# Editing an antibody against an Immunity 22 family protein

An isoleucine sits among acids on one helix of the target, an Immunity 22 family protein from Gammaproteobacteria. This hydrophobic side chain, its aspartate and glutamate neighbors and an adjoining loop form the center of the binding site.

Target sequence: MSDNKVHLWIGSNFLSEEDYMSYFELDYSTEGDIDDPNYKVRGFCRDLGIKWYDEDFIGIIPREENEVSLDILLEEAAIDEDEIKTVKAKCKSLGIKKANAMVWYADAELNIKPDSAISYNGLKYIGLFEGD

The binder is an antibody Fv with heavy (HC) and light (LC) variable domains, numbered sequentially along each chain. Residues marked HC or LC belong to the antibody.

Starting design: VH: EVQLQESGPSLVKPSQTLSLTCSVTGDSVTKKSWSWIRKFPGNKLEYMGYILRDGDTDYHPSLKSRISITRDTSKNQHYLQLSSVTTEDTATYYCANVRLRYWGEGTLVTVSA VL: DIVLTQSPATLSVTPGDSVSLSCRASQSVGLRLHWYQQKSHESPRLLIKYANERESGIPSRFSGSGSGTDFTLSINSVETEDFGMYFCQQSNSMPYTFGGGTKLEIK

Backbone model:
Amino acid sequence: MSDNKVHLWIGSNFLSEEDYMSYFELDYSTEGDIDDPNYKVRGFCRDLGIKWYDEDFIGIIPREENEVSLDILLEEAAIDEDEIKTVKAKCKSLGIKKANAMVWYADAELNIKPDSAISYNGLKYIGLFEGD
Amino acid sequence: EVQLQESGPSLVKPSQTLSLTCSVTGDSVTKKSWSWIRKFPGNKLEYMGYILRDGDTDYHPSLKSRISITRDTSKNQHYLQLSSVTTEDTATYYCANVRLRYWGEGTLVTVSA
Amino acid sequence: DIVLTQSPATLSVTPGDSVSLSCRASQSVGLRLHWYQQKSHESPRLLIKYANERESGIPSRFSGSGSGTDFTLSINSVETEDFGMYFCQQSNSMPYTFGGGTKLEIK
Repeated sequence: MSDNKVHLWIGSNFLSEEDYMSYFELDYSTEGDIDDPNYKVRGFCRDLGIKWYDEDFIGIIPREENEVSLDILLEEAAIDEDEIKTVKAKCKSLGIKKANAMVWYADAELNIKPDSAISYNGLKYIGLFEGD
Repeated sequence: EVQLQESGPSLVKPSQTLSLTCSVTGDSVTKKSWSWIRKFPGNKLEYMGYILRDGDTDYHPSLKSRISITRDTSKNQHYLQLSSVTTEDTATYYCANVRLRYWGEGTLVTVSA
Repeated sequence: DIVLTQSPATLSVTPGDSVSLSCRASQSVGLRLHWYQQKSHESPRLLIKYANERESGIPSRFSGSGSGTDFTLSINSVETEDFGMYFCQQSNSMPYTFGGGTKLEIK
């Protein structure tokens, strides 16, 4: 397995900054005890079917005010620049010509089965790519 | 690592076209999006505009009628052209990537009769 | 155009002092505010991106905070190599703009 792989989500979300960011929040009220009966699985983890992700490996890129060219967004992606053409082609096949939001996760060992048809807070899963 | 170096004239007469070259090493010019920035006397910086990987450009509104940013993949270079210059275009010119992580060394251009 | 106003224009300090530099935007830029250092005869160097993310290779004595319209660059225990110009820059909308700068100089 390559240890330098990055999951990528791209799409559009125009919620308030508070509402947008709350989707990614982890519940620290049980001090990281995810087996505590009071622990709550939040939006991103719920949609991925997991209880926890490592905040050190996620990039939640600040949204653009309006939809922009994918080239503007992808300057900030933690993917190998040789993957850019493939990412753009995948975005096109998913109906994404422009977007304002991007998230990446740099741990291919995270056991997830993302679905390109599901909306992750307005973003679509694009794929797993070589990291930069 | 990506390295950028500006080249071109240091002295340009009013009404002429200022033409600068940015030579890119350590990466292909088509794999990144590129920009030009200038610093006026008195430490005022201005983001002049950019060229994206697909060739699309966007420019500072005050410069739109006079500016062109282009590239040449065979030479691994990108270019600034600024037409109809005046003494107010005297500045140090930098090339950079669009997100301003990589900067050239800068080149001073003086516009004077 | 989004105007970025930096204050103070000049900070005169002794090495070892801790300082804060202000950048205020004329309208919200969210987190799309970045900080650069420029020493004499050098190109600008990116220090902090997205208000609070330190660029690789930047010493931990540099930190950033703020969102929206009010931003701060903090330097904890200034060192002699830190003297120079500091600029904020917004990338929320074109034209991208810079602040007028703060000069950090030795007292």

All structures and outcomes here come from a predictive model, and no binding has been measured. Each mutant is made from the best design so far and compared with it.

## LC R32Y

LC R32, in CDR-L1, packs against target P62 and E64, hydrogen-bonds to the backbone of P62 and R63, and forms a salt bridge with E64. With tyrosine here, the mutant is far less likely to bind, by the model, and has no reliable placement on the target. Tyrosine lacks the charge and the spread of hydrogen-bond donors that probably let arginine hold this loop.

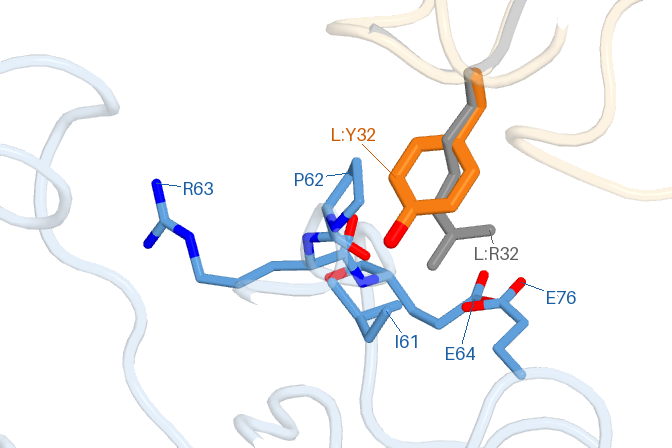
LC R32Y, overlaid on the earlier pose near target P62, R63 and E64, with the old side chain gray, the new one orange and target residues blue. Dashes in these pictures mark polar contacts in a single prediction; a bond that most other predictions lack is treated as absent in the text.

## HC D54L and LC Y96L

HC D54, in CDR-H2, hydrogen-bonds through its backbone to target D71, despite their like charges. LC Y96, in CDR-L3, only grazes target I72. Making both leucine is predicted to weaken binding greatly, and the docking becomes uncertain. Removing a repulsion is evidently not enough, though either edit could be responsible.

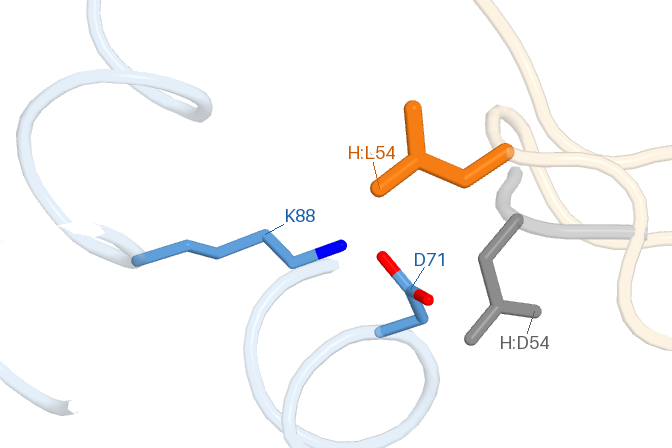
HC D54L beside target D71 and K88.

## HC D27E and HC R53P

HC D27, in CDR-H1, lies near the like-charged target E81. HC R53, in CDR-H2, forms salt bridges with target D71 and E75, hydrogen-bonds to the D71 backbone and packs against D71 and I84. The mutant is far inferior by the score, with no dependable pose. Proline is the likelier culprit, since it removes a charge and constrains the loop, but the edits are not tested separately.

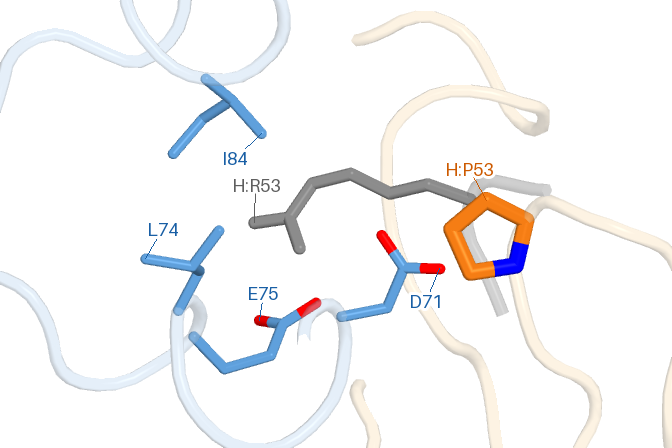
HC R53P near target D71, E75 and I84.

## LC L31G

LC L31, in CDR-L1, rests against target P62. The model rates the glycine mutant much less likely to bind and cannot settle on a complex. Glycine leaves nothing to cover the proline ring and may also loosen the loop carrying LC R32.

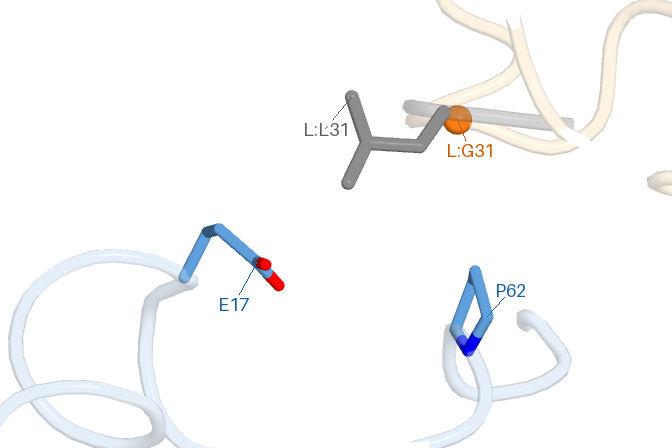
LC L31G with target E17 and P62.

## HC D58G and LC S93Y

HC D58, in CDR-H2, has no lasting contact with the target, while LC S93, in CDR-L3, brushes target E65. Together the edits are predicted to strengthen binding greatly, and both are carried forward.

LC Y93 packs against E65, and LC N92 moves its hydrogen bond from that side chain to its backbone. HC N97 gains a hydrogen bond to target E75 and LC Y50 packs against target I61, while LC R32 releases the target R63 backbone. HC G58 makes no steady contact. Better packing may help, as may one less acid facing an acidic target, but the credit cannot be divided.

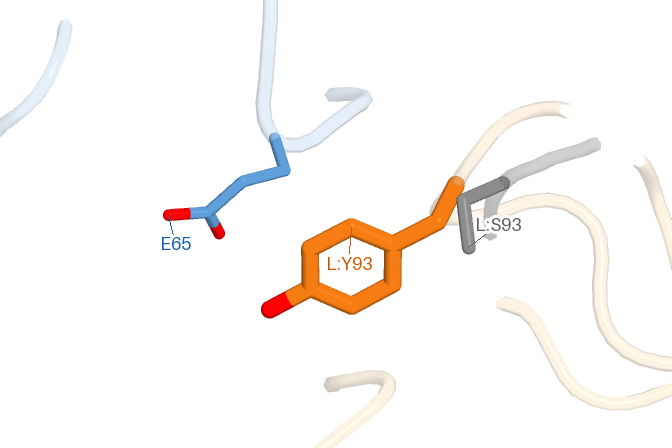
LC S93Y next to target E65.

## HC G55L

HC G55, in CDR-H2, makes no steady contact with the target. By the score, the leucine mutant is inferior. Leucine finds no partner either. HC K32 gains packing against target E81, but HC Y50, HC N97 and LC Y50 lose contacts with target I72, E75 and I61, respectively. The loop may need a backbone shape that glycine adopts more easily.

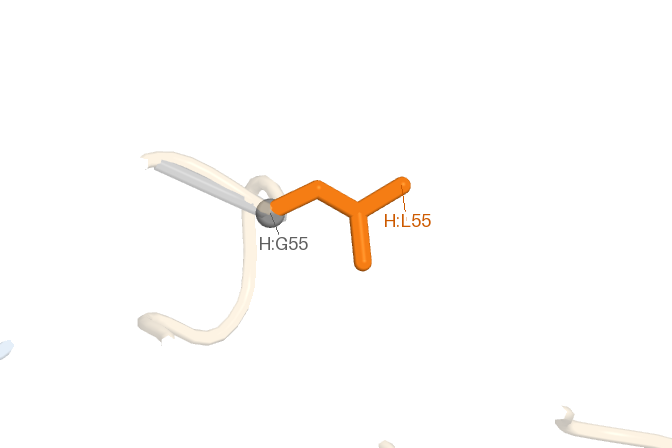
HC G55L, with no target residue near enough to draw.

## HC S28L and LC Y93K

HC S28, in CDR-H1, has no regular target partner, and LC Y93 packs against target E65. This mutant is more likely to bind, by the model, and becomes the best design so far.

LC K93 keeps the packing and adds a salt bridge to E65. LC Y96 now packs against target E64, while LC N92 stops packing against E65. The new charge pair is a plausible cause, although an indirect effect of HC L28, which has no steady contact, remains possible.

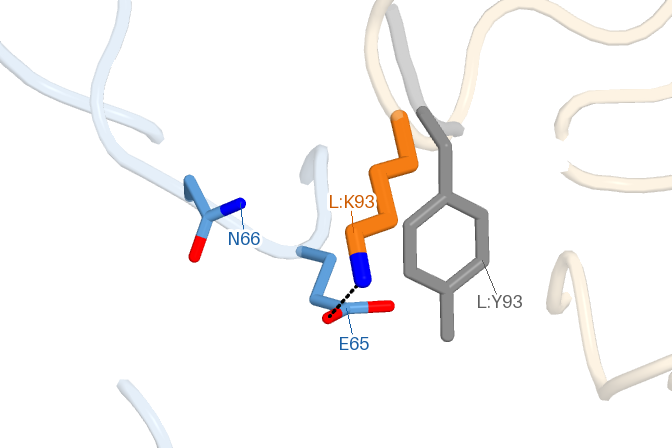
LC Y93K with target E65 and N66.

## LC S91D

LC S91, in CDR-L3, lies just within reach of target E64. Aspartate proves superior by the score, and the edit is kept.

The contacts do not explain this gain. LC D91 sits near the like-charged target E76, and HC R99 loses its hold on target I72 and its packing against E75. The aspartate might help position nearby antibody arginines, but that is conjecture.

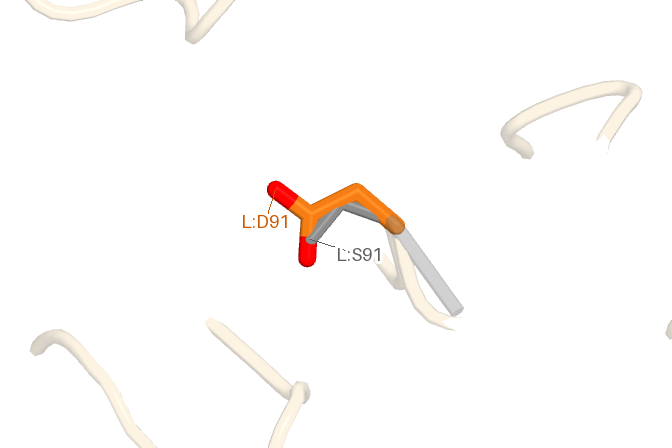
LC S91D, shown without target residues because none is close enough.

## LC L31Y

LC L31 still packs against target P62. Tyrosine leaves predicted binding about the same, so leucine stays. The ring keeps the P62 contact and also reaches target E17. Taken with the glycine mutant, this suggests that covering the proline matters and extra reach adds little.

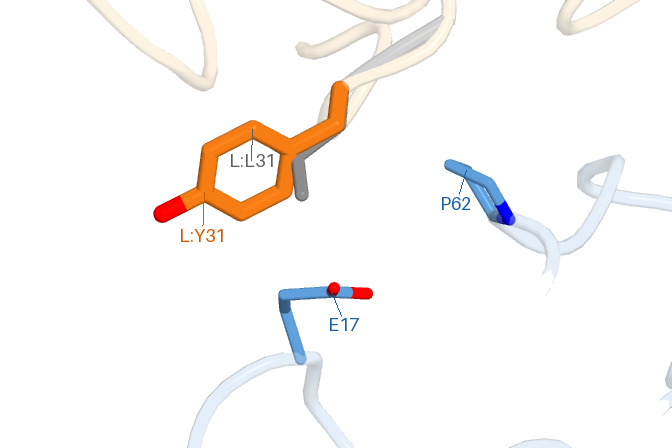
LC L31Y alongside target E17 and P62.

## HC R101K and LC R32N

HC R101, in CDR-H3, has no persistent target contact. LC R32 now packs along target P62, R63 and E64, hydrogen-bonds to the P62 backbone and forms its salt bridge with E76. A large loss of binding is predicted for the pair of edits.

The pose shifts, and LC N32 makes only a hydrogen bond to the R63 backbone. HC S33 loses its bond to target E75, and HC R99 its salt bridge to E76. Short, neutral asparagine probably cannot span loop and helix, though HC K101, still out of contact, may contribute.

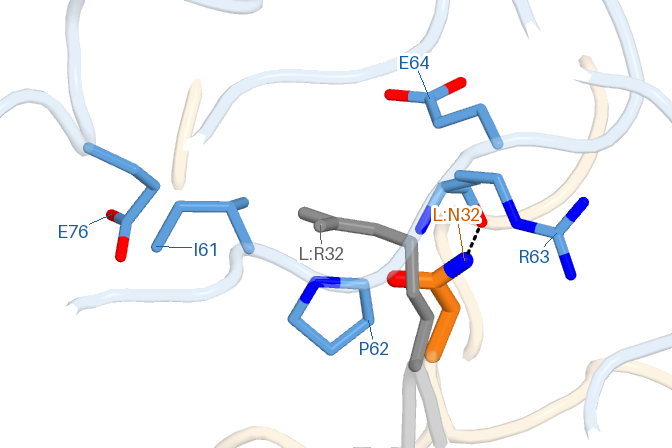
LC R32N facing target P62, R63, E64 and E76.

## HC S33K

HC S33, in CDR-H1, hydrogen-bonds through its backbone to target E75. With lysine, binding becomes far less likely, by the model.

HC K33 does form a salt bridge with E75, pack against it and target D71, and bond to the D71 backbone. However, HC R53 loses its own bridge to E75, HC D54 its bond to D71, and HC K31 its packing against target E81. The lysine seems to crowd a site that is already well served.

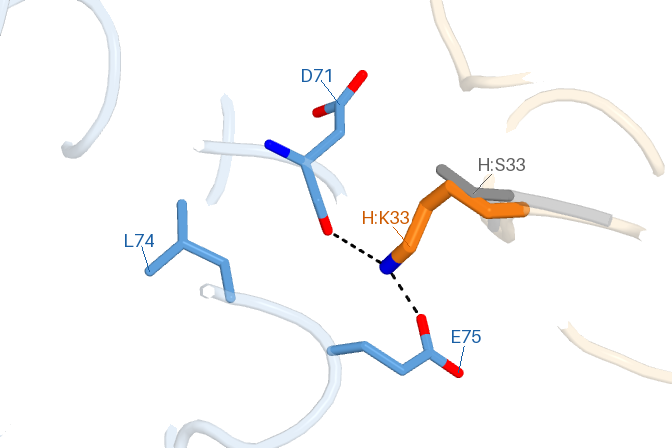
HC S33K near target D71, L74 and E75.

## LC D91S and LC M94L

These CDR-L3 edits restore serine at LC D91, near target E76, and replace LC M94, which skims target I72. The combination is predicted to weaken binding.

LC L94 also just skims I72, and LC S91 grazes target E64. HC R99 regains contacts with I72 and target E75, and LC R32 bridges to E64 again, but HC N97 loses its bond to E75. The result fits the earlier preference for aspartate, although the leucine may share the blame.

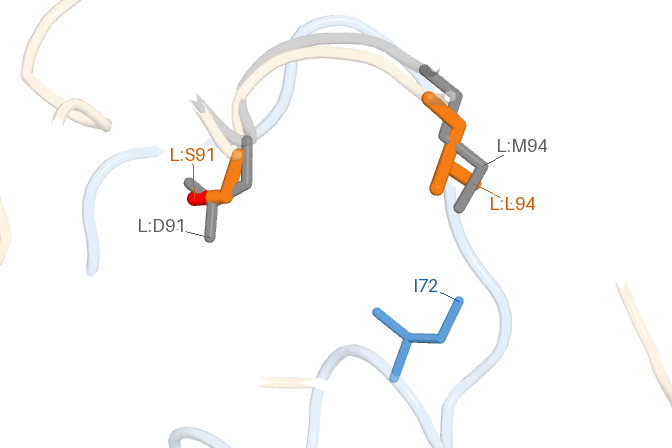
LC D91S and LC M94L, with target I72.

## HC D54Y and HC V98L

HC D54 retains its backbone bond to target D71, and HC V98, in CDR-H3, packs against target E75. The score marks this mutant as far inferior.

HC Y54 packs against target D71 and K88, HC L98 reaches I72 as well as E75, and HC S33 adds contacts with E75. Yet the backbone bond disappears, HC R53 loses its salt bridge and packing with D71, and HC N97 releases E75. The added bulk appears to displace useful polar contacts, with neither edit isolated.

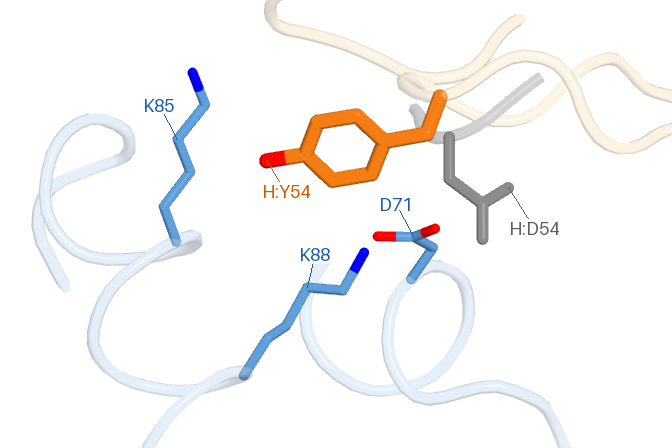
HC D54Y with target D71, K85 and K88.

## HC L52V and LC N92G

HC L52, in CDR-H2, packs against target D71 and I72. LC N92 bonds to the target E65 backbone through both its side chain and its own backbone. The mutant is about as likely to bind, by the model, and is not adopted.

Valine keeps the same packing partners and glycine keeps the backbone-to-backbone bond, which may explain the tolerance. At target E75, HC R99 gains packing while HC N97 loses its hydrogen bond.

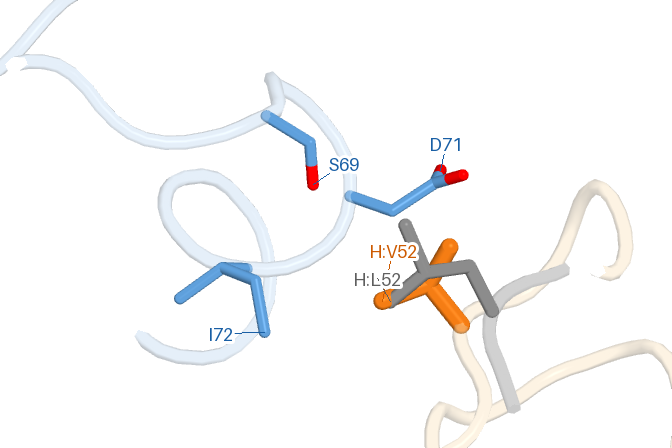
HC L52V near target S69, D71 and I72.

## HC R53M and LC R32V

HC R53 forms salt bridges with target D71 and E75, and LC R32 links the target P62 loop to E76. Replacing both is predicted to weaken binding sharply.

HC M53 still packs against target D71 and I84 and bonds to D71 through its backbone, while LC V32 merely packs against target E64. LC K49 picks up a salt bridge to E76 and HC R99 returns to target I72, but HC R99 and LC Y50 lose their polar contacts with E76. Hydrophobic packing seems a poor substitute for the charges, though each edit's share is unknown.

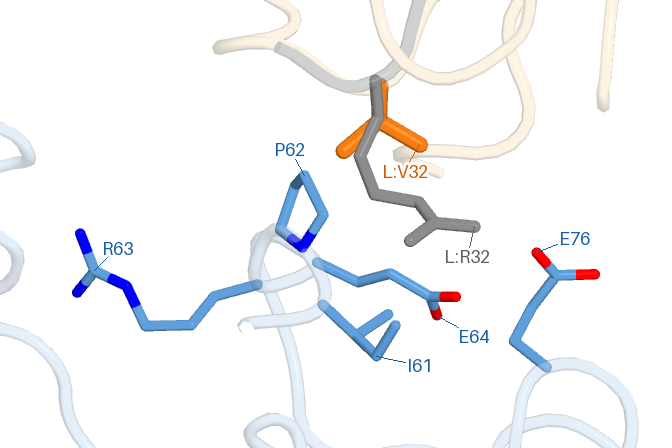
LC R32V opposite target P62, E64 and E76.

## HC R99S

HC R99, in CDR-H3, forms salt bridges with target E64 and E76 and packs against E76. Serine here is inferior by the score.

HC S99 hydrogen-bonds to E76 and packs against target E75. LC R32 switches its bridge from E76 to E64, and HC S33 and HC D54 lose their backbone bonds to target E75 and D71. Serine is probably too short, as well as uncharged, to tie loop and helix together.

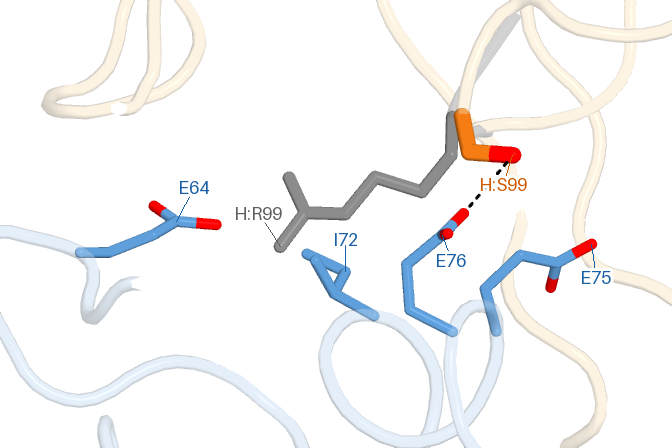
HC R99S among target E64, I72, E75 and E76.

## The final design and what the target favors

The best design overall carries HC S28L, HC D58G, LC S91D and LC S93K. It is far superior to the start by the score, and its interface is modelled with confidence.

Final design: VH: EVQLQESGPSLVKPSQTLSLTCSVTGDLVTKKSWSWIRKFPGNKLEYMGYILRDGDTGYHPSLKSRISITRDTSKNQHYLQLSSVTTEDTATYYCANVRLRYWGEGTLVTVSA VL: DIVLTQSPATLSVTPGDSVSLSCRASQSVGLRLHWYQQKSHESPRLLIKYANERESGIPSRFSGSGSGTDFTLSINSVETEDFGMYFCQQDNKMPYTFGGGTKLEIK

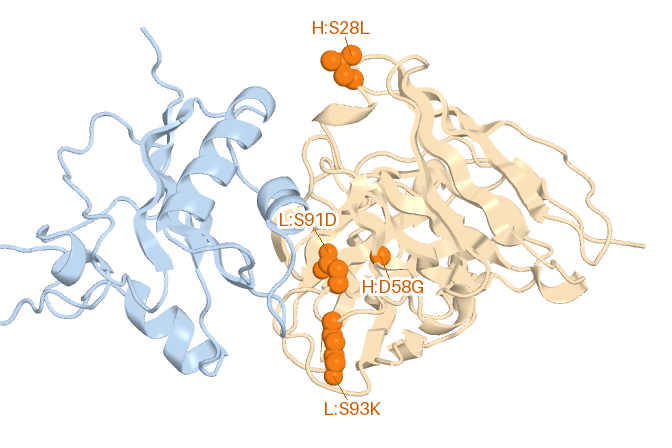
The final complex, with the target pale blue, the antibody pale orange and side chains that differ from the start as orange spheres.

The predictions favor long, positive side chains placed to meet the target's acids: LC R32 and HC R99 around target E64 and E76, HC R53 at D71 and E75, and LC K93 at E65. Single edits support the first two, while the others rest on paired edits. HC K31 and HC K32 meet target D82 and E81 but are untested.

The model also favors a substantial side chain, leucine or tyrosine, at LC position 31 over target P62. Leucine or valine appears to serve at HC position 52 against target I72.

What the predictions discourage is stripping out the contacting arginines or adding bulk at HC S33, HC G55 and possibly HC D54. Charge alone is an unreliable guide: lysine at HC position 33 is predicted to weaken binding despite a new salt bridge, while aspartate at LC position 91 is favored beside a target acid.